# Fitting a nanobody to the strands of a T9SS type A sorting domain-containing protein

This site poses a problem of mixed chemistry. Most of it lies on β-strands, where aromatic and aliphatic side chains sit among lysines, aspartates and available backbone groups. A binder has to cover the greasy parts without stranding the polar ones away from water. The target is a T9SS type A sorting domain-containing protein from Bacteroidota, possibly a single domain of it, and the binder is a nanobody. All structures and binding outcomes here are computed rather than measured.

Target sequence: MHPYVKKLNATAVDGKLFITWTTHAGFSCQDIHIELSTDSINFTRKGTYFGLCGDTAEKDYSYLIEDPFLNTTNYIRLELGNFGYSYVISEDVIYVENDVIIVPHPVTNESNMIFSNPLREEISASFYNRNGKLIYQISTKEDRISLAEIPKKHGIIVYYLVGEGNLIFRGRLFLE

Starting nanobody: EVQLVESGGGLVQAGGSLRLSCVASGIDFNLYVLAWYRQPPGNERDWVATIVTRRLFYADSVKGRFTVSRDNAKNTLYLQMNSLEPEDTATYYCWDQRRDIWGQGTLVTVSS

Predicted structure:
């Protein structure tokens, strides 16, 4: 267990990285720096929580990193001034604007369709075979859809993303 | 210039409920990120909850009891506090991290 940081957590949100941490009781006042890395070796300072003071109890803190490394794994640690560094955690930050990404493509059981949905609106995705038959449909308020359940025998699939009754995007999937 | 004003604090018995408001004022105000913190008497501020766009995050100590909501038309963030415990006694602040602006706070006292 780290002597100064009880918990450290990170959650990707719309191309940003929301960090929370908990300090053990008795932690002295100091600035805490949030550092990010793409290789877990070379860290870059991305935020500072100024004047963090502990007291006789554990305390929770939060910080939003607005400019993490996009479309990659972010490794996160806290730089604790004279107390060194926290342990490292990781969180993938995937974000696209005005586009849809399919990863991997051509589609496998591990493929996801990734898109921007910062307002968490309900998005309806419909998938049609080359003959125009609906073969799969799903709704989500998230920013991605797993493509694992699309039958692989169809070759080429046309998709439509619709939000709030409006067409957002359409395109094609290539299946193996 | 943005100002944050908290209200809705008061005295409540354990097990009771309160709803706090944080009203943001200022021209061109559109907060995507706003946090609730609380400061117990004689203690440092402690994170309670944050909204990031429409995603909600809560400290473990308040999960299931507190709920954040936002009314963009009124530039107001709400904190619904249910099943209050004496340990929830604190001055509650809202915080705009980007501008580093805190409100003046609203006192919540939970009696046993």
């Amino acid at each position: 267990m780290h002597p100064y940081v009880k918990k450290l957590n990170a959650t990707a949100v719309d191309g940003k990285l929301f960090i929370t941490w908990t300090t053990h009781a008795g932690f002295s006042c100091q600035d805490i720096h949030i550092e990010l890395s793409t290789d877990s070796i070379n860290f870059t300072r991305k935020g500072t929580y100024f004047g963090l003071c502990g007291d006789t109890a554990e305390k929770d803190y939060s910080y939003l990193i607005e400019d993490p490394f996009l479309n990659t794994t972010n490794y996160i640690r806290l730089e604790l001034g004279n107390f060194g560094y926290s342990y490292v955690i990781s969180e993938d930050v995937i974000y696209v604007e005005n586009d849809v990404i399919i990863v991997p493509h051509p589609v496998t059981n591990e493929s996801n369709m990734i898109f921007s949905n910062p307002l968490r609106e309900e998005i309806s995705a419909s998938f049609y075979n080359r003959n125009g038959k609906l073969i799969y449909q799903i709704s989500t308020k998230e920013d991605r859809i797993s493509l694992a359940e699309i039958p692989k025998k169809h070759g080429i699939i046309v998709y439509y993303l619709v939000g709030e009754g409006n067409l957002i995007f359409r395109g094609r999937l290539f299946l193996e | 210039e943005v100002q944050l004003v908290e209200s809705g604090g008061g005295l409540v018995q354990a097990g009771g409920s309160l709803r706090l408001s944080c009203v943001a004022s200022g021209i061109d105000f559109n907060l995507y990120v706003l946090a609730w913190y609380r400061q117990p008497p004689g203690n440092e501020r402690d994170w309670v909850a944050t909204i990031v766009t429409r995603r909600l995050f809560y400290a473990d100590s308040v999960k299931g009891r507190f709920t954040v909501s936002r009314d963009n038309a009124k530039n107001t963030l709400y904190l619904q506090m249910n099943s209050l415990e004496p340990e929830d006694t604190a001055t509650y602040y809202c915080w705009d991290q980007r501008r580093d602006i805190w409100g003046q706070g609203t006192l919540v006292t939970v009696s046993s």

Numbering is sequential along each chain and follows no antibody scheme. In the starting model, the binder's CDR2 faces target V13 and F18, its framework W47 runs along the strand bearing target D60 to S62, and its CDR3 reaches target Y49, Y63, L64 and E66. Each substitution is made in the binder and compared with the working design, the best found up to that point.

## 1. F57R

Once F57R is adopted, the binder is predicted to bind far more loosely. F57, in CDR2, rests against target T11, V13 and F18, whereas the arginine variant cannot be placed reliably on the target. A flexible, charged side chain is probably a poor replacement for a flat ring on this largely nonpolar patch. F57 stays.

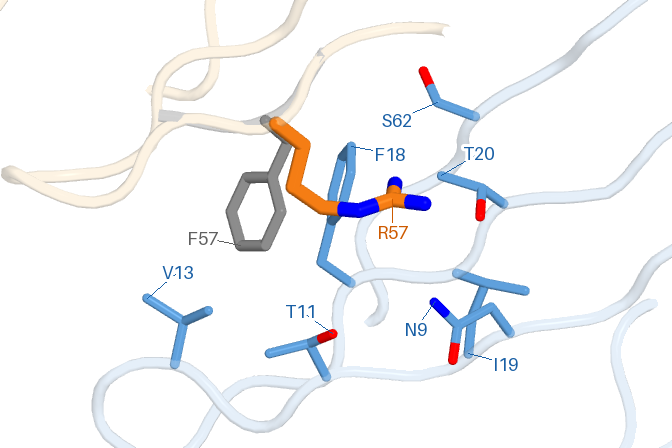
F57R laid onto the earlier design's pose near target T11, V13 and F18, with the old side chain gray, the new one orange and target residues blue. Here and below, any dashes link polar atoms that lie close in one sampled model; the text goes by what most predictions agree on, which may be fewer bonds.

## 2. F57V

The computed verdict on F57V is strongly detrimental. Valine keeps the position hydrophobic, yet no dependable binding arrangement emerges. It is likely too short to span target T11, V13 and F18 as the ring does, which suggests that size and shape matter as well as greasiness. The working design is unchanged.

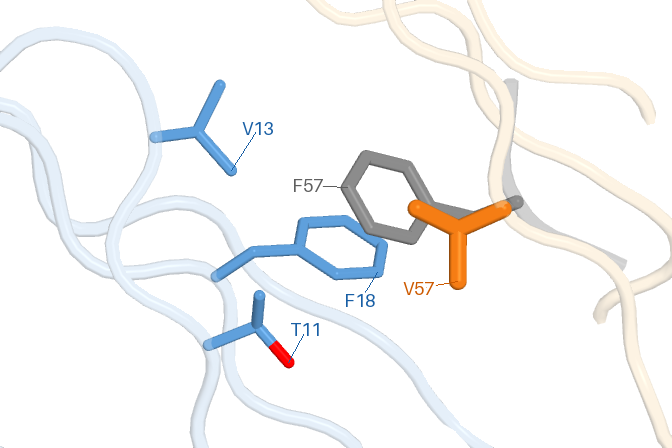
F57V with target T11, V13 and F18.

## 3. D100N

Given D100N, the variant is expected to surpass the working design in binding. The CDR3 aspartate has no persistent contact with the target, while the asparagine just grazes target F50. Elsewhere, binder T53 loses its hydrogen bond to the backbone of target P118.

So light a touch hardly explains the gain, but a neutral amide may be easier than a carboxylate to take out of water beside an aromatic ring. D100N is carried forward.

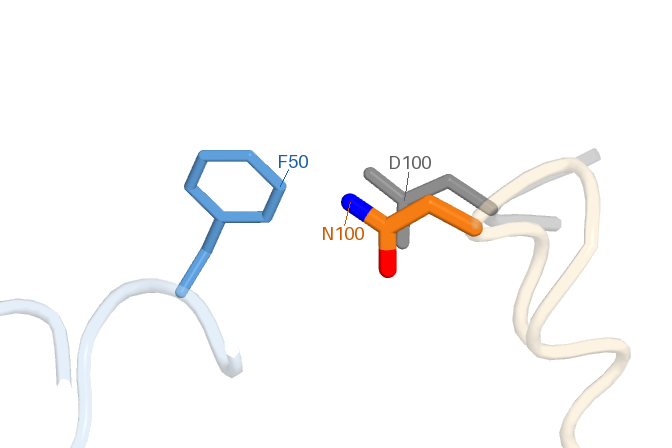
D100N with target F50.

## 4. V33R

For V33R, predicted affinity falls. V33, in CDR1, sits against target L64. Arginine keeps that contact and reaches target E66, but it also brings positive charge close to target K16. Binder R54 meanwhile loses its hydrogen bond to the backbone of target L119 and its contact with target R120. Repulsion and extra bulk may together outweigh the longer reach, and V33 is retained.

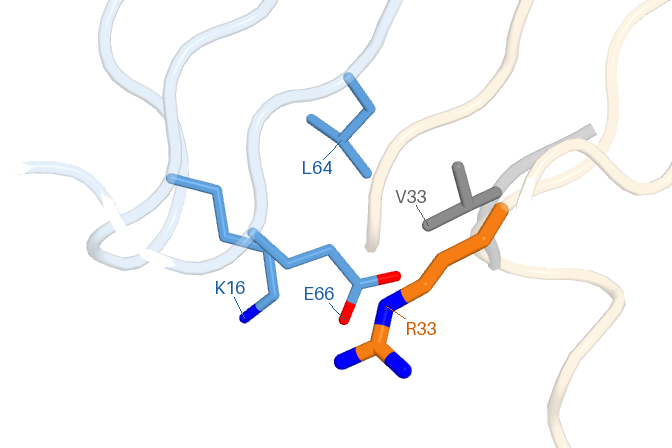
V33R with target K16, L64 and E66.

## 5. R54K

With R54K on the binder, modelled binding goes up. The CDR2 arginine touches target L119 and R120 and hydrogen-bonds to the L119 backbone. Lysine keeps only the contact with the leucine, so the contacts alone do not account for the improvement. One possibility is that drawing a positive side chain away from target R120 is worth more than the hydrogen bond. R54K joins D100N in the working design.

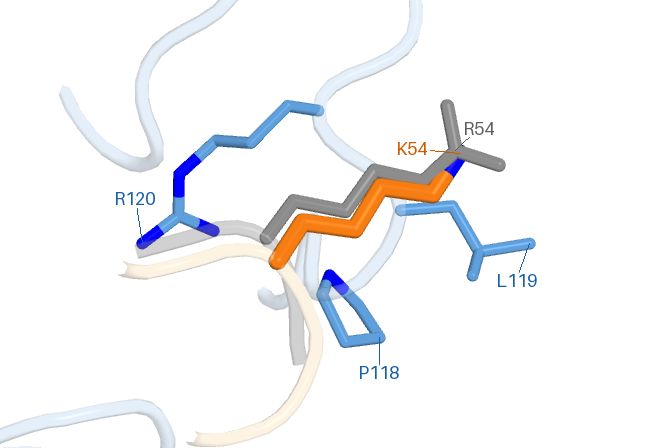
R54K with target P118, L119 and R120.

## 6. Q97Y

If we introduce Q97Y, the prediction is much looser binding. Q97, in CDR3, lies along target Y63 and L64 and hydrogen-bonds to the L64 backbone. With tyrosine, the position of the binder becomes uncertain. A slim glutamine can both fit against a strand and satisfy its backbone, a combination that a bulky, rigid ring probably cannot reproduce. Q97 stays.

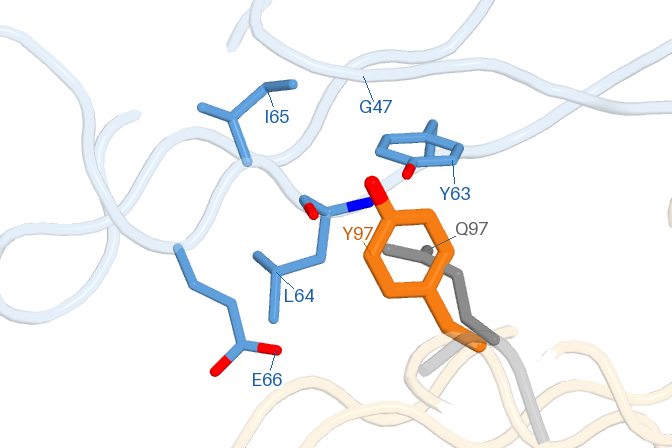
Q97Y laid onto the earlier design's pose near target Y63, L64, I65 and E66.

## 7. F57T

Adopting F57T is predicted to loosen binding greatly, and the complex no longer takes on a trustworthy arrangement. Threonine is about the size of valine and adds a hydroxyl. It presumably leaves much of target T11, V13 and F18 uncovered, while offering polarity that the patch has little use for. The substitution is dropped.

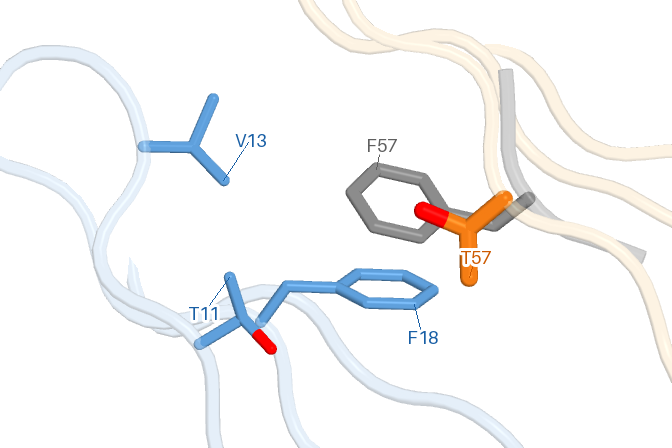
F57T with target T11, V13 and F18.

## 8. N100D

The reversion N100D is computed to be detrimental. In the working design, which now includes K54, N100 sits properly against target F50, whereas aspartate only brushes it. Binder E44 also loses contact with target D55. The two side chains are nearly the same shape, so this result and design 3 both point to charge as the likely difference. N100 is kept.

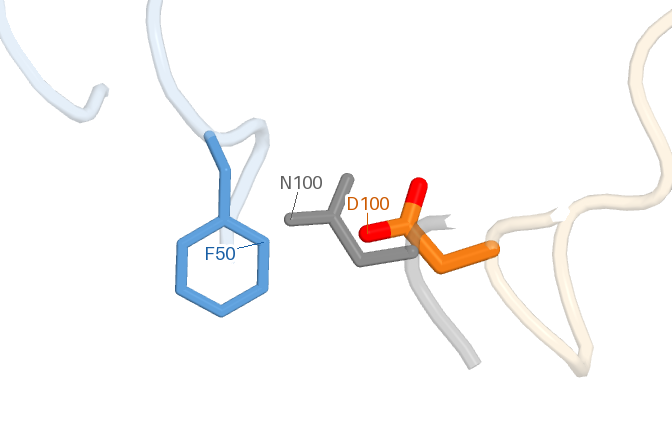
N100D with target F50.

## 9. F57V

Given F57V, now alongside K54 and N100, the variant is expected to fall far short of the working design. As in design 2, the phenylalanine's contacts with target T11, V13 and F18 give way to a complex that cannot be modelled with confidence. The gains elsewhere apparently do not make up for losing the ring, and F57 remains.

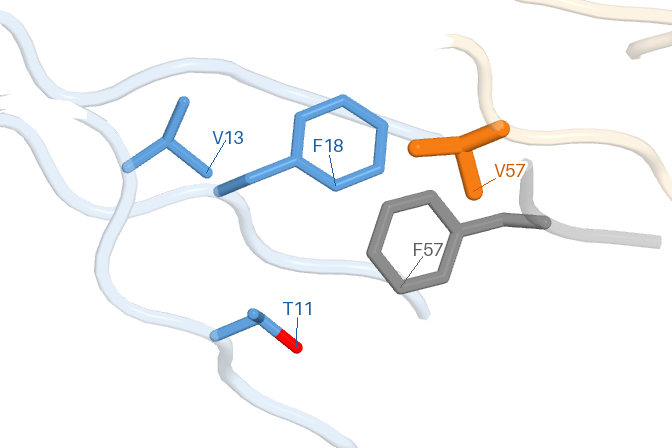
F57V with target T11, V13 and F18.

## 10. R55E

For R55E, computed affinity drops relative to the working design. R55, in CDR2, touches target V13 and lies near the like charge of target R120. Glutamate keeps the V13 contact and forms a salt bridge with R120, so the contacts look better and do not explain the loss. An exposed ion pair often contributes little, and this one may not repay the cost of a carboxylate beside a nonpolar residue. R55 is retained.

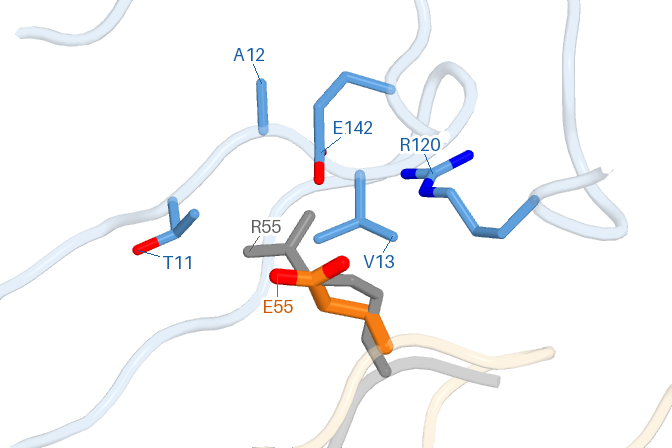
R55E with target T11, A12, V13, R120 and E142.

## 11. T50P

With T50P, predicted binding is sharply down. T50, at the start of CDR2, contacts target F18, and the proline variant finds no well-defined place on the target. Proline lacks a backbone NH and restricts the chain's geometry, so it may distort the stretch that also presents binder V52. The damage could therefore extend beyond the F18 contact. T50 stays.

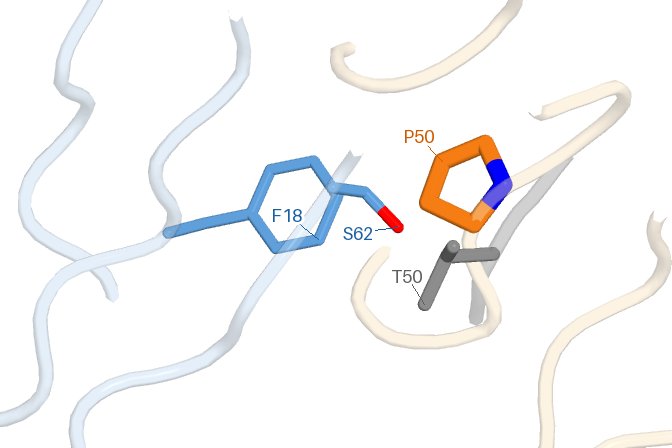
T50P laid onto the earlier design's pose near target F18 and S62.

## 12. V52I

Introducing V52I gives much weaker predicted binding. V52, in CDR2, nestles among target V13, F18 and L64. Isoleucine still touches F18 and L64 but loses V13. That a larger side chain reaches less of the target suggests a snug space, where the extra carbon forces the residue or its loop to shift. The working design keeps valine.

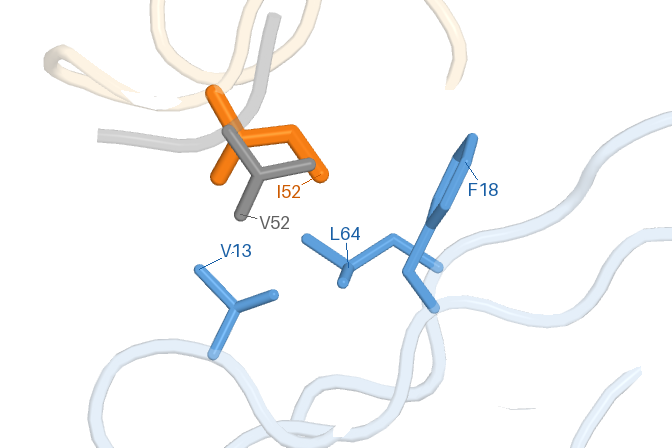
V52I with target V13, F18 and L64.

## 13. W95F

The modelled effect of W95F is highly detrimental. W95, in CDR3, lies against target Y49 and Y63, while phenylalanine makes no lasting target contact. The framework contacts change too. Binder Y37 loses target Y49 and its hydrogen bond to the target S62 backbone, and binder E44 loses its backbone hydrogen bond to target D55.

In exchange, binder D46 forms a salt bridge with target K59, and binder D60 gains a backbone hydrogen bond to target D60, though this brings their negative charges close. The broad indole seems to brace the binder in a way the smaller ring cannot. W95 stays.

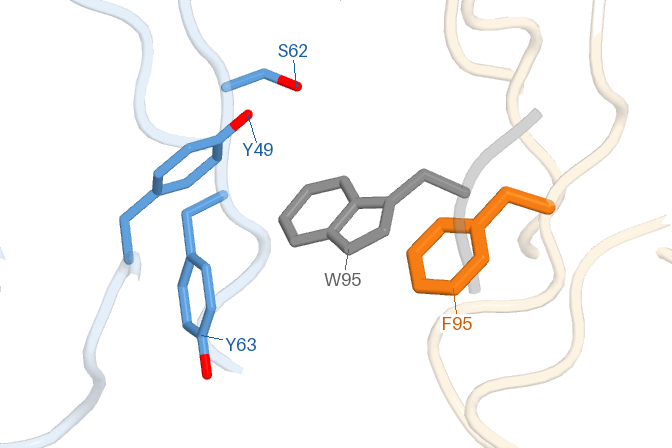
W95F with target Y49, S62 and Y63.

## 14. W95V

Given W95V, binding is expected to fall well below that of the working design. Valine holds neither target Y49 nor Y63, and the same framework contacts are lost and gained as with phenylalanine. Getting the same rearrangement from a small aliphatic residue and a smaller aromatic one suggests that the tryptophan's absence is the cause. The substitution is not kept.

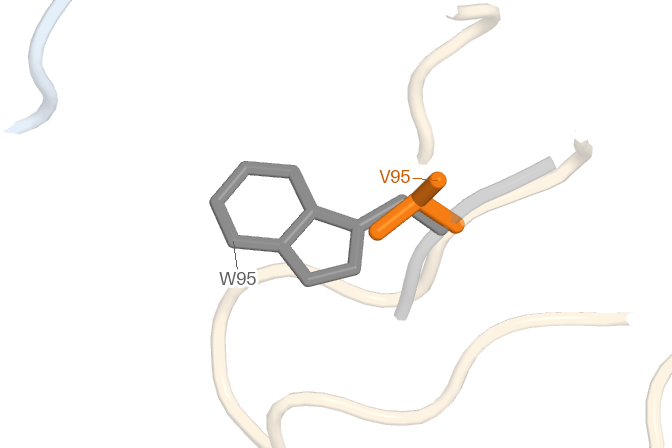
W95V, with the old binder laid onto the new pose and no target residue close enough to draw.

## 15. L31D

For L31D, predicted affinity rises substantially. Neither leucine nor aspartate at this CDR1 position makes a sustained contact with the target. The new contacts appear elsewhere: binder Y37 meets target Y61, binder N43 meets target D55, and binder T53 meets target D14.

The effect therefore appears indirect. Replacing a hydrophobic side chain with one that favors water may settle CDR1 and let the binder seat more closely, but the contacts do not establish a mechanism. L31D is carried forward with R54K and D100N.

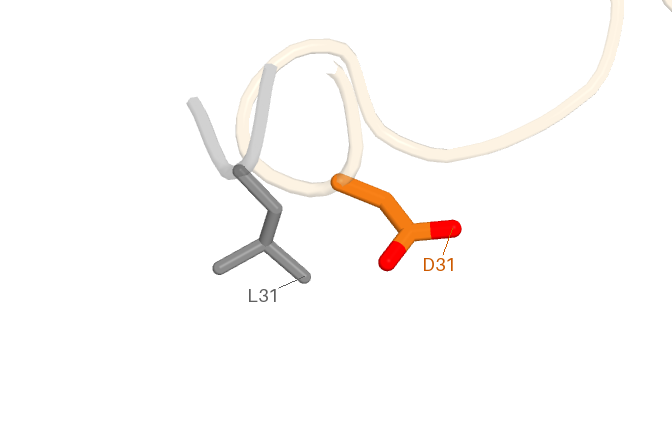
L31D, with no target residue close enough to draw.

## 16. F57D

With F57D, computed binding is far below that of the working design, and no credible placement is found. Aspartate removes the ring from target T11, V13 and F18 and offers a short, strongly hydrated side chain in its place. Positive, negative, polar and small hydrophobic replacements all fare badly here, so the likely common cause is loss of the broad nonpolar face. F57 is retained.

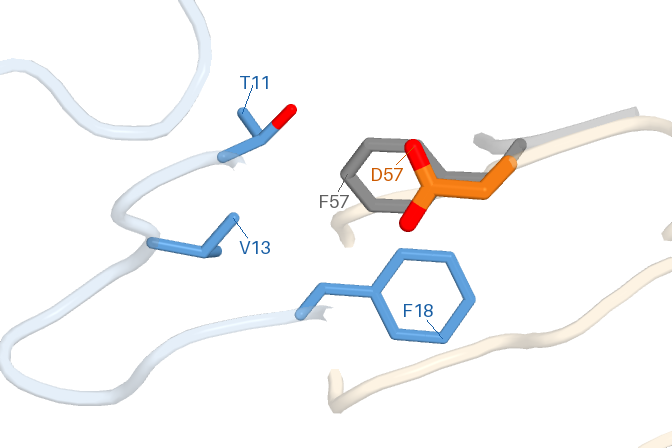
F57D laid onto the earlier design's pose near target T11, V13 and F18.

## 17. R55S

If we introduce R55S, predicted binding holds about steady. Serine still touches target V13 and removes the positive charge near target R120. Read together with R55E, this suggests that the arginine is dispensable and its repulsion costs little overall, while an acid is unwelcome. With no clear gain, the working design keeps R55.

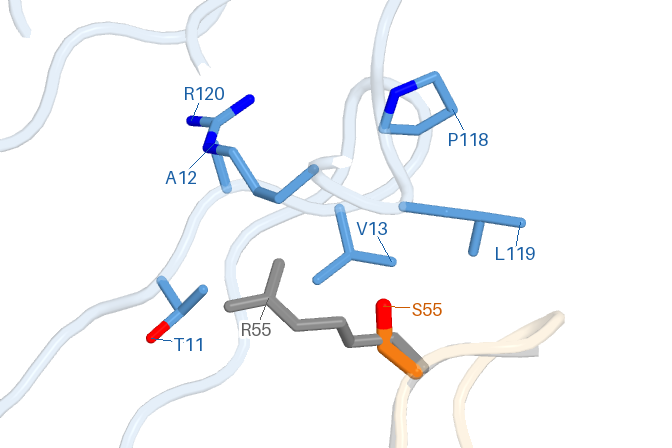
R55S with target V13, L119 and R120.

## The resulting design

The best design carries L31D, R54K and D100N. It is predicted to bind far better than the starting nanobody, and its interface is modelled with confidence.

Final nanobody: EVQLVESGGGLVQAGGSLRLSCVASGIDFNDYVLAWYRQPPGNERDWVATIVTKRLFYADSVKGRFTVSRDNAKNTLYLQMNSLEPEDTATYYCWDQRRNIWGQGTLVTVSS

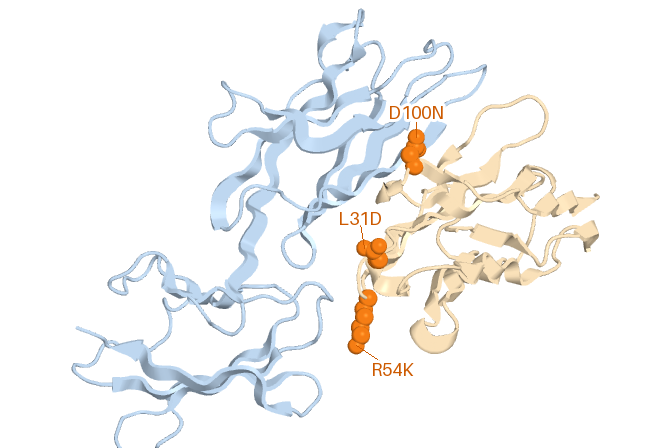
The whole final complex, with the target pale blue, the binder pale orange and side chains that differ from the start as orange spheres.

## What this target wants from a binder

The predictions favor a closely fitted cover for the target's hydrophobic strand residues. On the binder, that means phenylalanine at 57 over target T11, V13 and F18, valine at 52 among target V13, F18 and L64, and tryptophan at 95 against target Y49 and Y63. Binder T50 beside target F18, and binder Q97 with its hydrogen bond to the target L64 backbone, are also worth keeping.

The framework supplies much of the remaining modelled interface. Binder W47 covers target F18 and T20 and pairs its backbone with that of target D60, while binder Y37, E44 and D46 add hydrogen bonds along the same stretch. Salt bridges join binder D60 to target K7 and binder R98 to target E66. None of these positions is varied here, so their individual worth is untested.

The predicted gains come from the binder's periphery: aspartate at 31, lysine at 54 and neutral asparagine at 100. Position 55 accepts arginine or serine. The predictions argue against replacing F57 or shrinking W95, adding bulk at 52 or 97, proline at 50, arginine at 33, and an acid at 55 or 100, even where that acid makes a new salt bridge.